A nanobody against a bacterial carrier domain

The surface that the binder covers on this target, a bacterial carrier domain-containing protein, is a largely hydrophobic helical face bordered by loops, with acidic side chains along one edge. The binder is a nanobody of 124 residues, numbered sequentially along its chain, as is the target. All structures and binding effects described here are computed, not measured, and may be mistaken.

Target sequence: MKEKIVAIIREMAAEYGWSVVSDFSDDTVLLESGLDSLGFAILVARLEEELQYDPFSMMDEPVYPRTLGEFVAVYERYAS

Starting binder sequence: QVQLVESGGGLVQAGGSLRLSCAASGRTSSTKTMGWFRQAPGKEREFVAAIQVNLGFTYYADSVKGRFTISRDNAKNTVYLQMNSLKPEDTAVYYCAAADRRDLVYYVGGYAYWGQGTQVTVSS

A model of the two together, with the target as the first chain:
């Protein structure tokens, strides 16, 4: 899951011309990595296209992941 | 169908504050983005602010940054616009909008559902 999400972030950075950090770890804060809030929304939309689900639309209680590790954990929770 | 009902508009002096509310009802489970737009007489409807449902990200037009705050109460399916330091240029009808997508935040065409609007008038 993590490697797929990072690959999509790098693919989007190339498409949109974003400067993103060279290394992504579980502790990487996503809004400090080169993604802005619009980029994050586009990432979630792109992941829905690739994975066929949007966990933020399936959850009962909102979560606000700050780090890559927290973001990956959200996707893994709803993975089939 | 999603129904949106705005409230909280009115007349206020320049420098004053208002809080707009937008209550959402109906099939709200597919709603991903909620926002506020405004339309002054003789102008096109323009973006004011938006919030991502369950992600919590917020977006603002440059003209309102630092003065307006969008927030959401998930339990009530209600979005708020706190408007501080109001200027006569903020005079408009304010519309609540909802979208089933996340990636067209700033654009009228990205929003499928609209309220009827609430008038905000800022006097000098």
């Amino acid at each position: 899951m993590k490697e797929k999400i990072v690959a999509i972030i790098r693919e989007m950075a190339a498409e949109y011309g974003w400067s993103v950090v060279s290394d992504f770890s579980d502790d990487t804060v996503l809004l400090e990595s080169g993604l802005d809030s619009l980029g994050f929304a586009i990432l979630v939309a792109r992941l829905e296209e690739e994975l066929q689900y949007d966990p933020f639309s399936m959850m009962d209680e909102p979560v606000y992941p700050r780090t890559l590790g927290e973001f990956v954990a959200v996707y893994e929770r709803y993975a089939s | 169908q999603v129904q949106l009902v705005e409230s909280g508009g009115g007349l206020v002096q320049a420098g004053g504050s208002l809080r707009l509310s937008c209550a959402a009802s109906g099939r709200t489970s597919s709603t991903k983005t909620m926002g506020w737009f405004r339309q002054a007489p003789g102008k096109e409807r323009e973006f004011v602010a938006a919030i991502q449902v369950n992600l919590g990200f917020t977006y603002y037009a440059d003209s309102v940054k630092g003065r307006f705050t969008i927030s959401r109460d998930n339990a009530k399916n209600t979005v708020y616009l706190q408007m501080n330091s109001l200027k006569p240029e903020d005079t408009a009808v304010y519309y609540c909008a909802a979208a089933d997508r996340r990636d067209l935040v700033y654009y009228v065409g990205g929003y499928a559902y609209w309220g009827q609007g609430t008038q905000v008038t800022v006097s000098s």

At the start, the binder's CDR2 lays Asn54, Leu55, Phe57 and Tyr59 across the target, while Arg102 and Tyr106 of CDR3 meet the helical face. In CDR1, Lys32 forms salt bridges with the target's Glu48 and Asp54. Each candidate is built on, and compared with, the best design so far, called the incumbent.

The S29T, R102N candidate is predicted to bind more weakly than the incumbent. The binder's Arg102 lies against the target's Ala41 and Val44, pairs with Asp54 and hydrogen-bonds to Ser57; the short, neutral asparagine only grazes the helix. That loss is a likelier cause than the change in CDR1, where position 29 gives up only a faint contact.

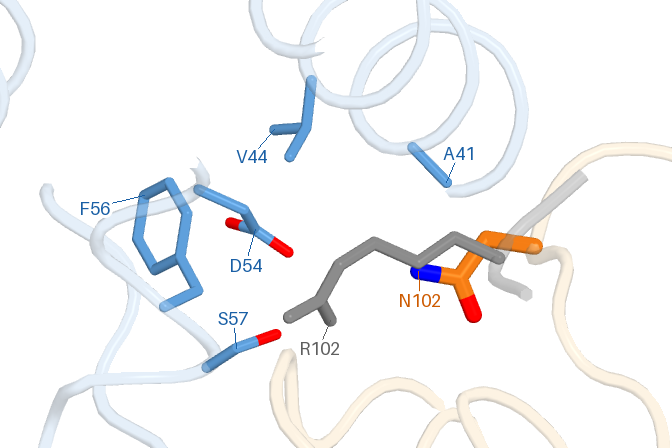
R102N beside the target's Ala41, Val44, Asp54 and Ser57, with the old side chain gray, the new one orange and target residues blue. Dashes in these pictures mark polar contacts in a single prediction; the text counts only contacts that most of the models share.

With N54S and Y106F, the binder is predicted to grip about as tightly as before, and the incumbent stays. Serine keeps the hydrogen bond to the backbone of the target's Phe56 but loses Met59 and Pro62, while phenylalanine rests on the target's Leu38 as tyrosine did. Neither the amide nor the hydroxyl appears essential.

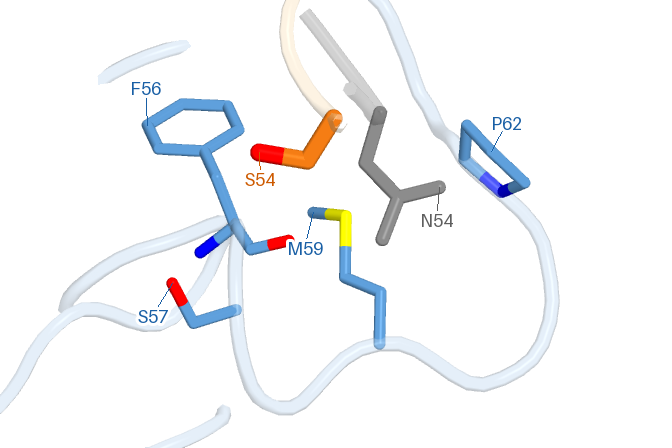
N54S with the target's Phe56, Ser57, Met59 and Pro62.

Adding N54Y and Y59V is expected to weaken binding. The model cannot place this candidate reliably, so its contacts are unknown. A large ring may crowd the space beside the target's Phe56, and valine lacks the hydroxyl and reach of the binder's Tyr59, which hydrogen-bonds to the backbone of the target's Ser37 and lies against Leu38.

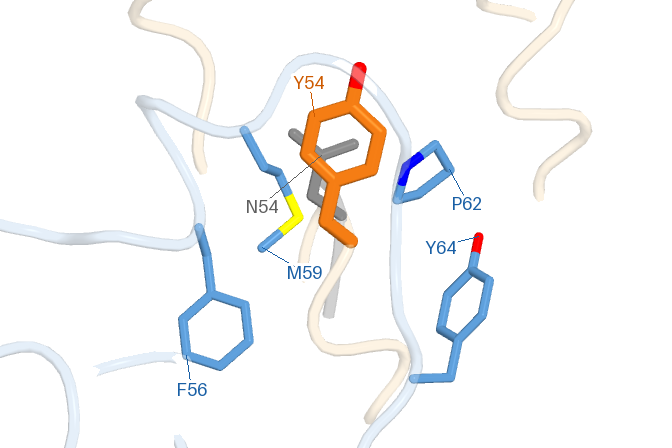
N54Y with the target's Phe56, Met59, Pro62 and Tyr64.

Introducing K32N and V105Q sharply lowers predicted affinity, and no dependable complex emerges. The binder's Val105 only brushes the target's Leu38, whereas Lys32 holds both Glu48 and Asp54. Removing that positive charge is the more plausible cause.

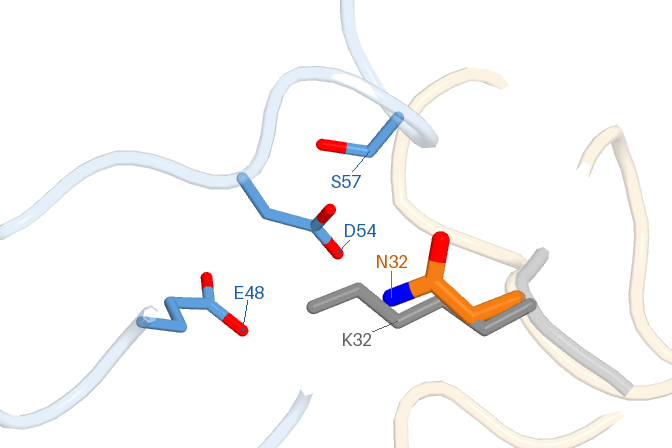
K32N with the target's Glu48, Asp54 and Ser57.

Per the model, binding after L55F and D103Y moves far downward, leaving the binder's placement uncertain. Its Leu55 fits against the target's Val44 and Phe56, and its Asp103 sits at the edge of Ile42. Either new ring could be too bulky for its site.

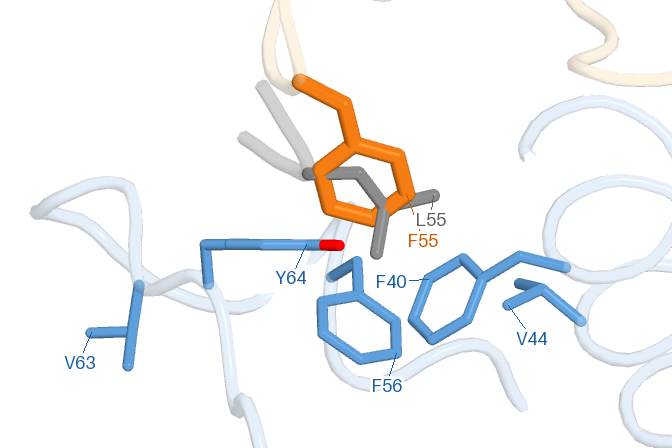
L55F with the target's Phe40, Val44, Phe56 and Tyr64.

The D100R, V105P candidate is predicted to bind more strongly, and becomes the incumbent. Proline settles against the target's Leu38, which valine only skimmed, and may also stiffen CDR3. Position 100 makes no lasting contact in either form, although a positive charge could suit this acidic target. The gain belongs to the pair.

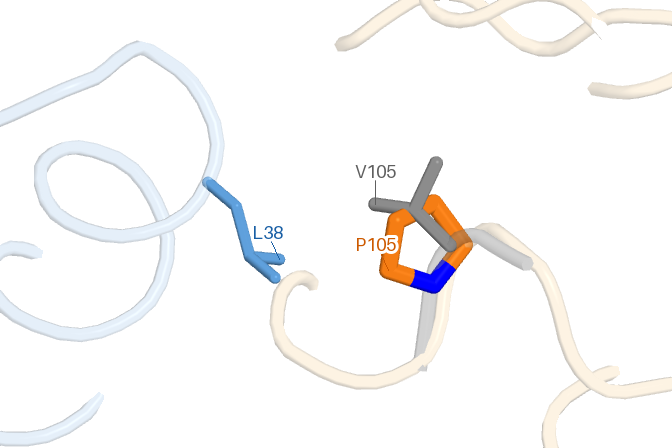
V105P with the target's Leu38.

With T58S and R102F, the modelled grip is far looser and no reliable arrangement is found. The binder's Thr58 hardly reaches the target's Ser37, so suspicion falls on position 102. Phenylalanine could cover the target's Ala41 and Val44 but offers nothing polar to Asp54.

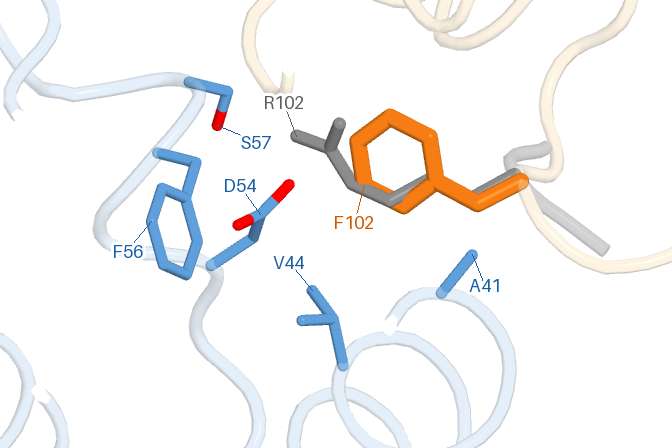
R102F with the target's Ala41, Val44, Asp54 and Ser57.

Adding R102Y and D103H is expected to make binding much weaker. The substitutions remove the salt bridge to the target's Asp54 and alter the binder's Asp103, which in the incumbent now rests on the target's Ile42. Without a trustworthy structure, the two effects cannot be separated.

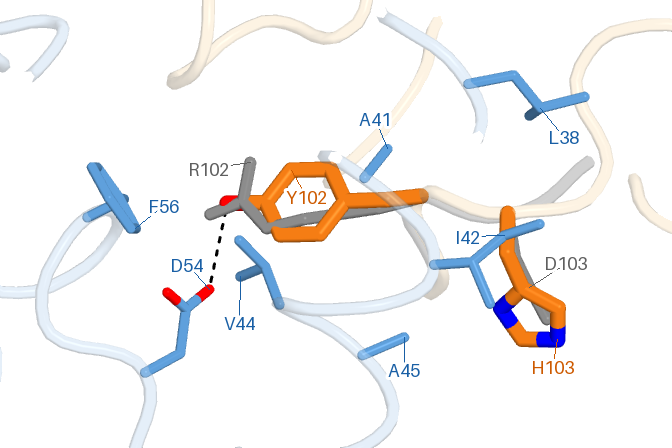
R102Y and D103H with the target's Ala41, Ile42, Val44, Ala45 and Asp54.

Introducing T58I and Y106R lowers computed affinity. The old side chains lightly touch the target's Ser37 and Leu38, respectively, and the new ones keep no steady contact. Arginine may be a poor neighbor for leucine, but such small contact changes explain little.

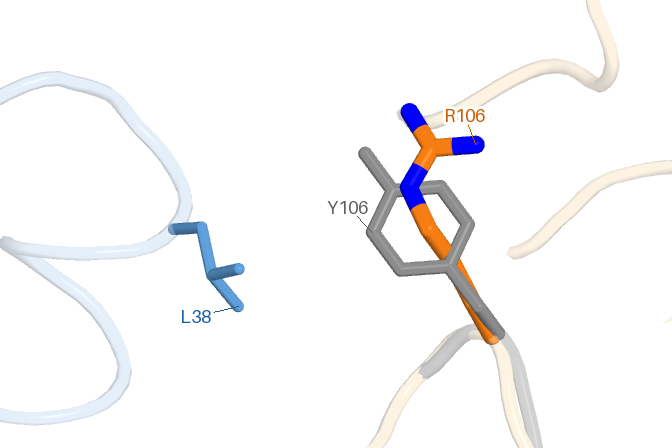
Y106R with the target's Leu38.

Per the model, binding falls steeply after L55R and R102N, with no settled orientation. The binder's Leu55 lies among the target's Phe40, Val44 and Phe56, where burying a charge would be costly. This probably compounds the loss of Arg102's contacts seen with the earlier asparagine.

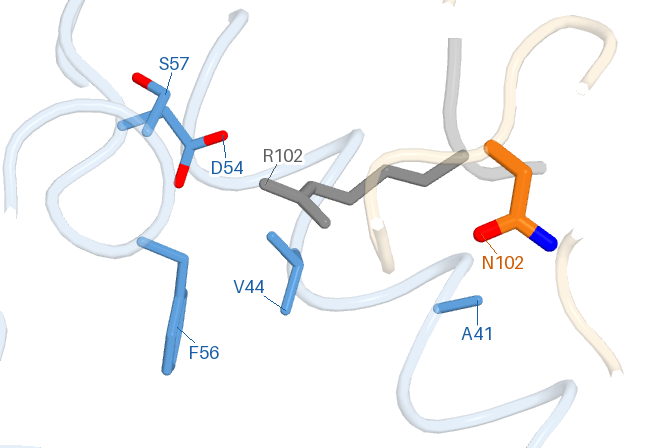
R102N with the target's Ala41, Val44, Asp54 and Phe56.

The Y59H, R102P candidate shows far weaker predicted binding, and it cannot be positioned with confidence. Histidine may fall short of tyrosine's hydrogen bond to the backbone of the target's Ser37. Proline cannot reach across to the target's Asp54 and may distort CDR3.

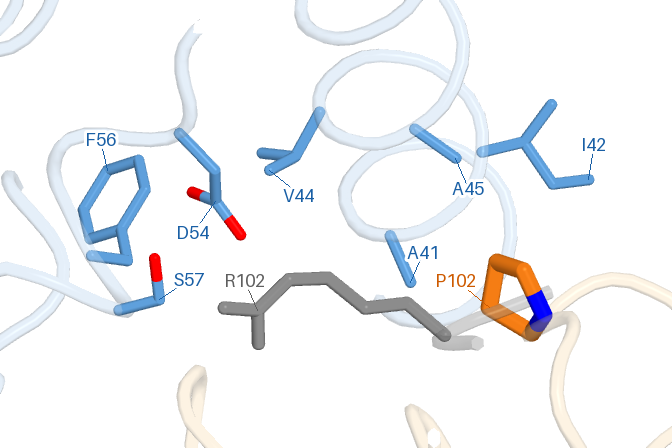
R102P with the target's Ala41, Val44, Asp54 and Ser57.

With Q52N and R102Y, the binder is predicted to grip more tightly, and this candidate becomes the incumbent. Tyrosine lies on the target's Ala41, Val44 and Asp54 and hydrogen-bonds to Asp54, so a salt bridge from this position appears dispensable. Position 52 grazes the target's Ala41 before and after. Elsewhere, the binder's Leu55 gains Ala41 while its Asn54 loses the backbone hydrogen bond. Since R102Y fared badly alongside D103H, either that histidine was harmful or Asn52 helps accommodate the ring.

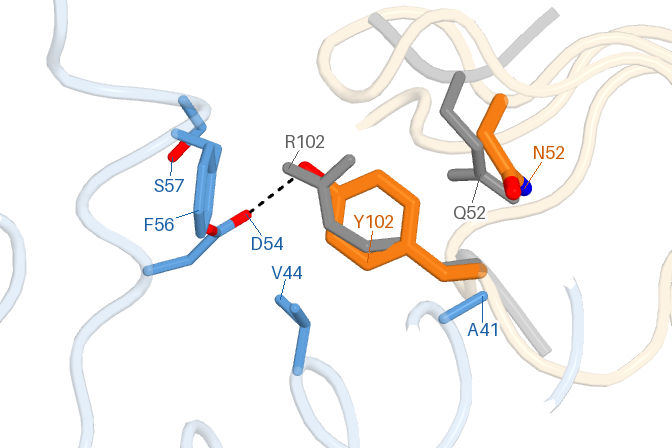
R102Y and Q52N with the target's Ala41, Val44, Asp54 and Ser57.

Adding K32N and N54Y is expected to weaken binding greatly, and the complex is left poorly defined. The candidate gives up the salt bridges to the target's Glu48 and Asp54 and puts a ring where asparagine fits against the target's Phe56 and Ser57. Each substitution has already appeared in a candidate predicted to be weaker, though never alone.

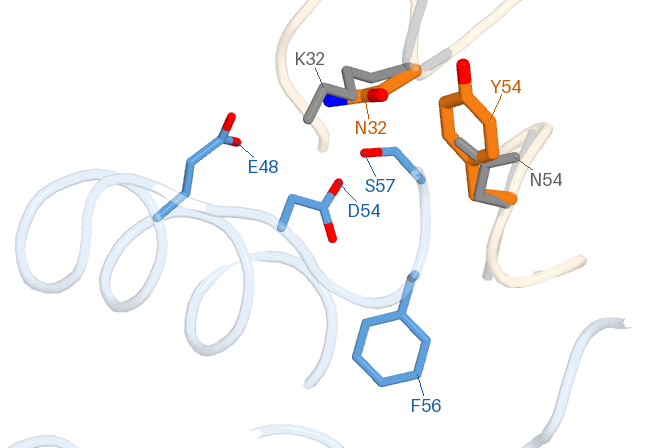
N54Y and K32N, laid onto the earlier design's pose, with the target's Glu48, Asp54, Phe56 and Ser57.

Introducing R101M and Y106F reduces predicted affinity. Phenylalanine brushes the target's Leu38 just as tyrosine does, and seemed tolerated earlier. The cause may therefore be the loss of the binder's Arg101, a positive charge in faint contact with the target's Glu49; methionine finds no steady partner.

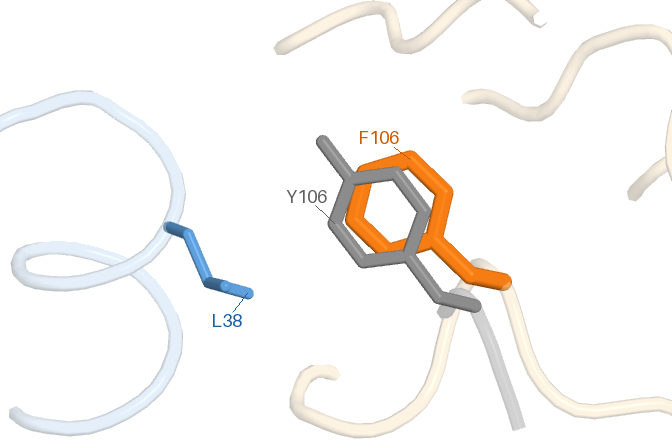
Y106F with the target's Leu38.

Per the model, binding after L55V and F57S drops a long way, and no credible structure results. The binder's Leu55 covers the target's Ala41, Val44 and Phe56, and its Phe57 covers Leu31, Ser37 and Phe40. Shrinking both probably strips away much of the hydrophobic center of the interface.

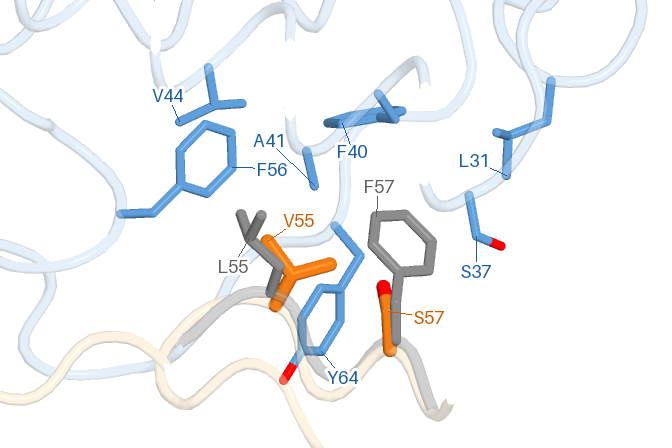
L55V and F57S, laid onto the earlier design's pose, with the target's Leu31, Phe40, Val44 and Phe56.

The Y102W, D103P candidate is expected to bind much more weakly, and its placement is unresolved. Tryptophan is larger and lacks tyrosine's hydroxyl for the target's Asp54. Proline may bend the loop where the binder's Asp103 now lies against the target's Ile42 and Ala45.

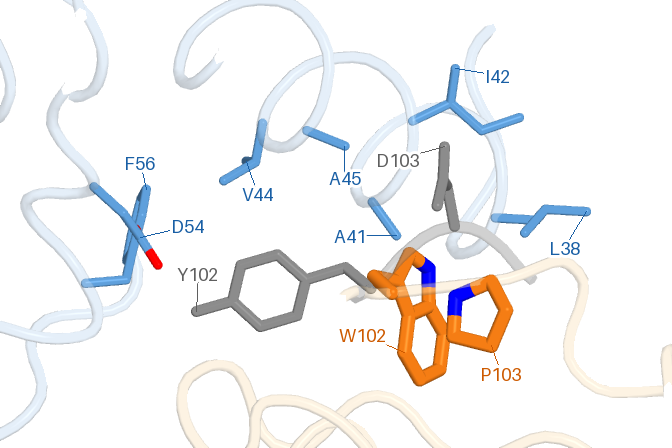
Y102W and D103P, laid onto the earlier design's pose, with the target's Ile42, Val44, Ala45 and Asp54.

With N54V and F57Q, the computed grip is far looser, again without a convincing complex. Branched valine may fit poorly beside the target's Phe56 and Ser57, and polar glutamine is an unlikely replacement for a ring lying on the target's Leu31 and Phe40.

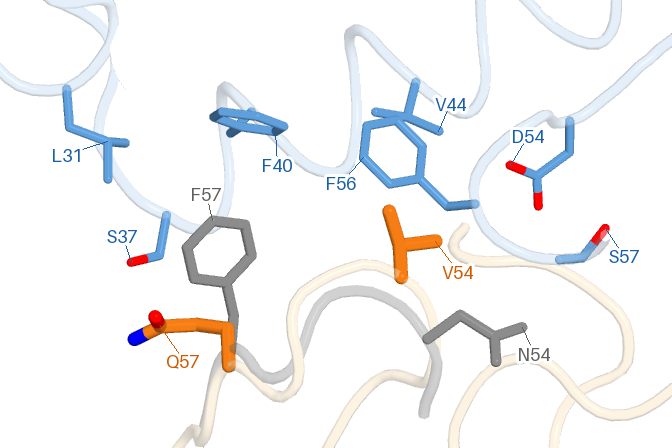
N54V and F57Q, laid onto the earlier design's pose, with the target's Leu31, Phe40, Phe56 and Ser57.

Adding V53I and A112D is expected to tighten binding, and this candidate replaces the incumbent. Neither position, in CDR2 or CDR3, touches the target steadily before or after. The binder's framework Arg72 gains a hydrogen bond to the target's Tyr64, perhaps through a small shift of the loops, but the contacts do not show how either substitution helps.

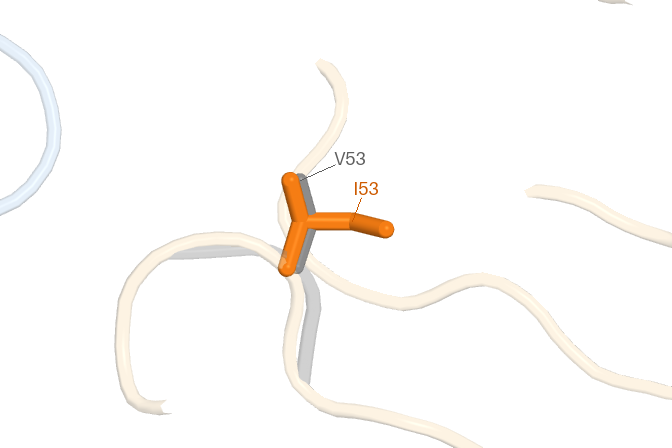
V53I, with no target residue close enough to be drawn.

The best design overall thus carries Q52N, V53I, D100R, R102Y, V105P and A112D. It is predicted to bind far better than the starting nanobody, with moderate confidence in the modelled interface.

Final binder sequence: QVQLVESGGGLVQAGGSLRLSCAASGRTSSTKTMGWFRQAPGKEREFVAAININLGFTYYADSVKGRFTISRDNAKNTVYLQMNSLKPEDTAVYYCAAARRYDLPYYVGGYDYWGQGTQVTVSS

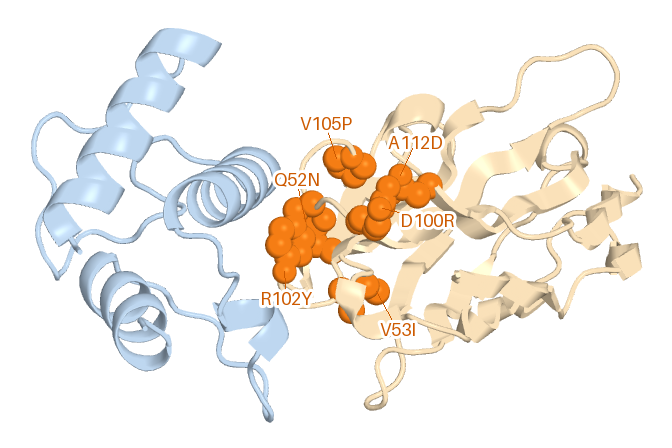
The whole final complex, with the target pale blue, the binder pale orange and side chains that differ from the start as orange spheres.

Because the substitutions came in pairs, the preferences of single positions remain inferences. The predictions favor a hydrophobic center in CDR2, with leucine at binder position 55 against the target's Ala41, Val44 and Phe56, and phenylalanine at 57 against Leu31 and Phe40. Beside these, they favor a small polar residue at 54 and tyrosine at 59, the latter over the target's Ser37 and Leu38. For the acidic edge, they favor lysine at 32 and, at 102, a side chain that both covers the helix and donates a hydrogen bond to the target's Asp54, as tyrosine and arginine do. Aspartate at 103 and proline at 105 complete the cover over the target's Ile42, Ala45 and Leu38, with the binder's Arg72 reaching the target's Tyr64. The changes to avoid, on these predictions, are removing the positive charge at 32 or 101, resizing or charging Leu55, making 57 polar, putting a ring at 54 or 103, and giving 102 a side chain unable to engage the target's Asp54.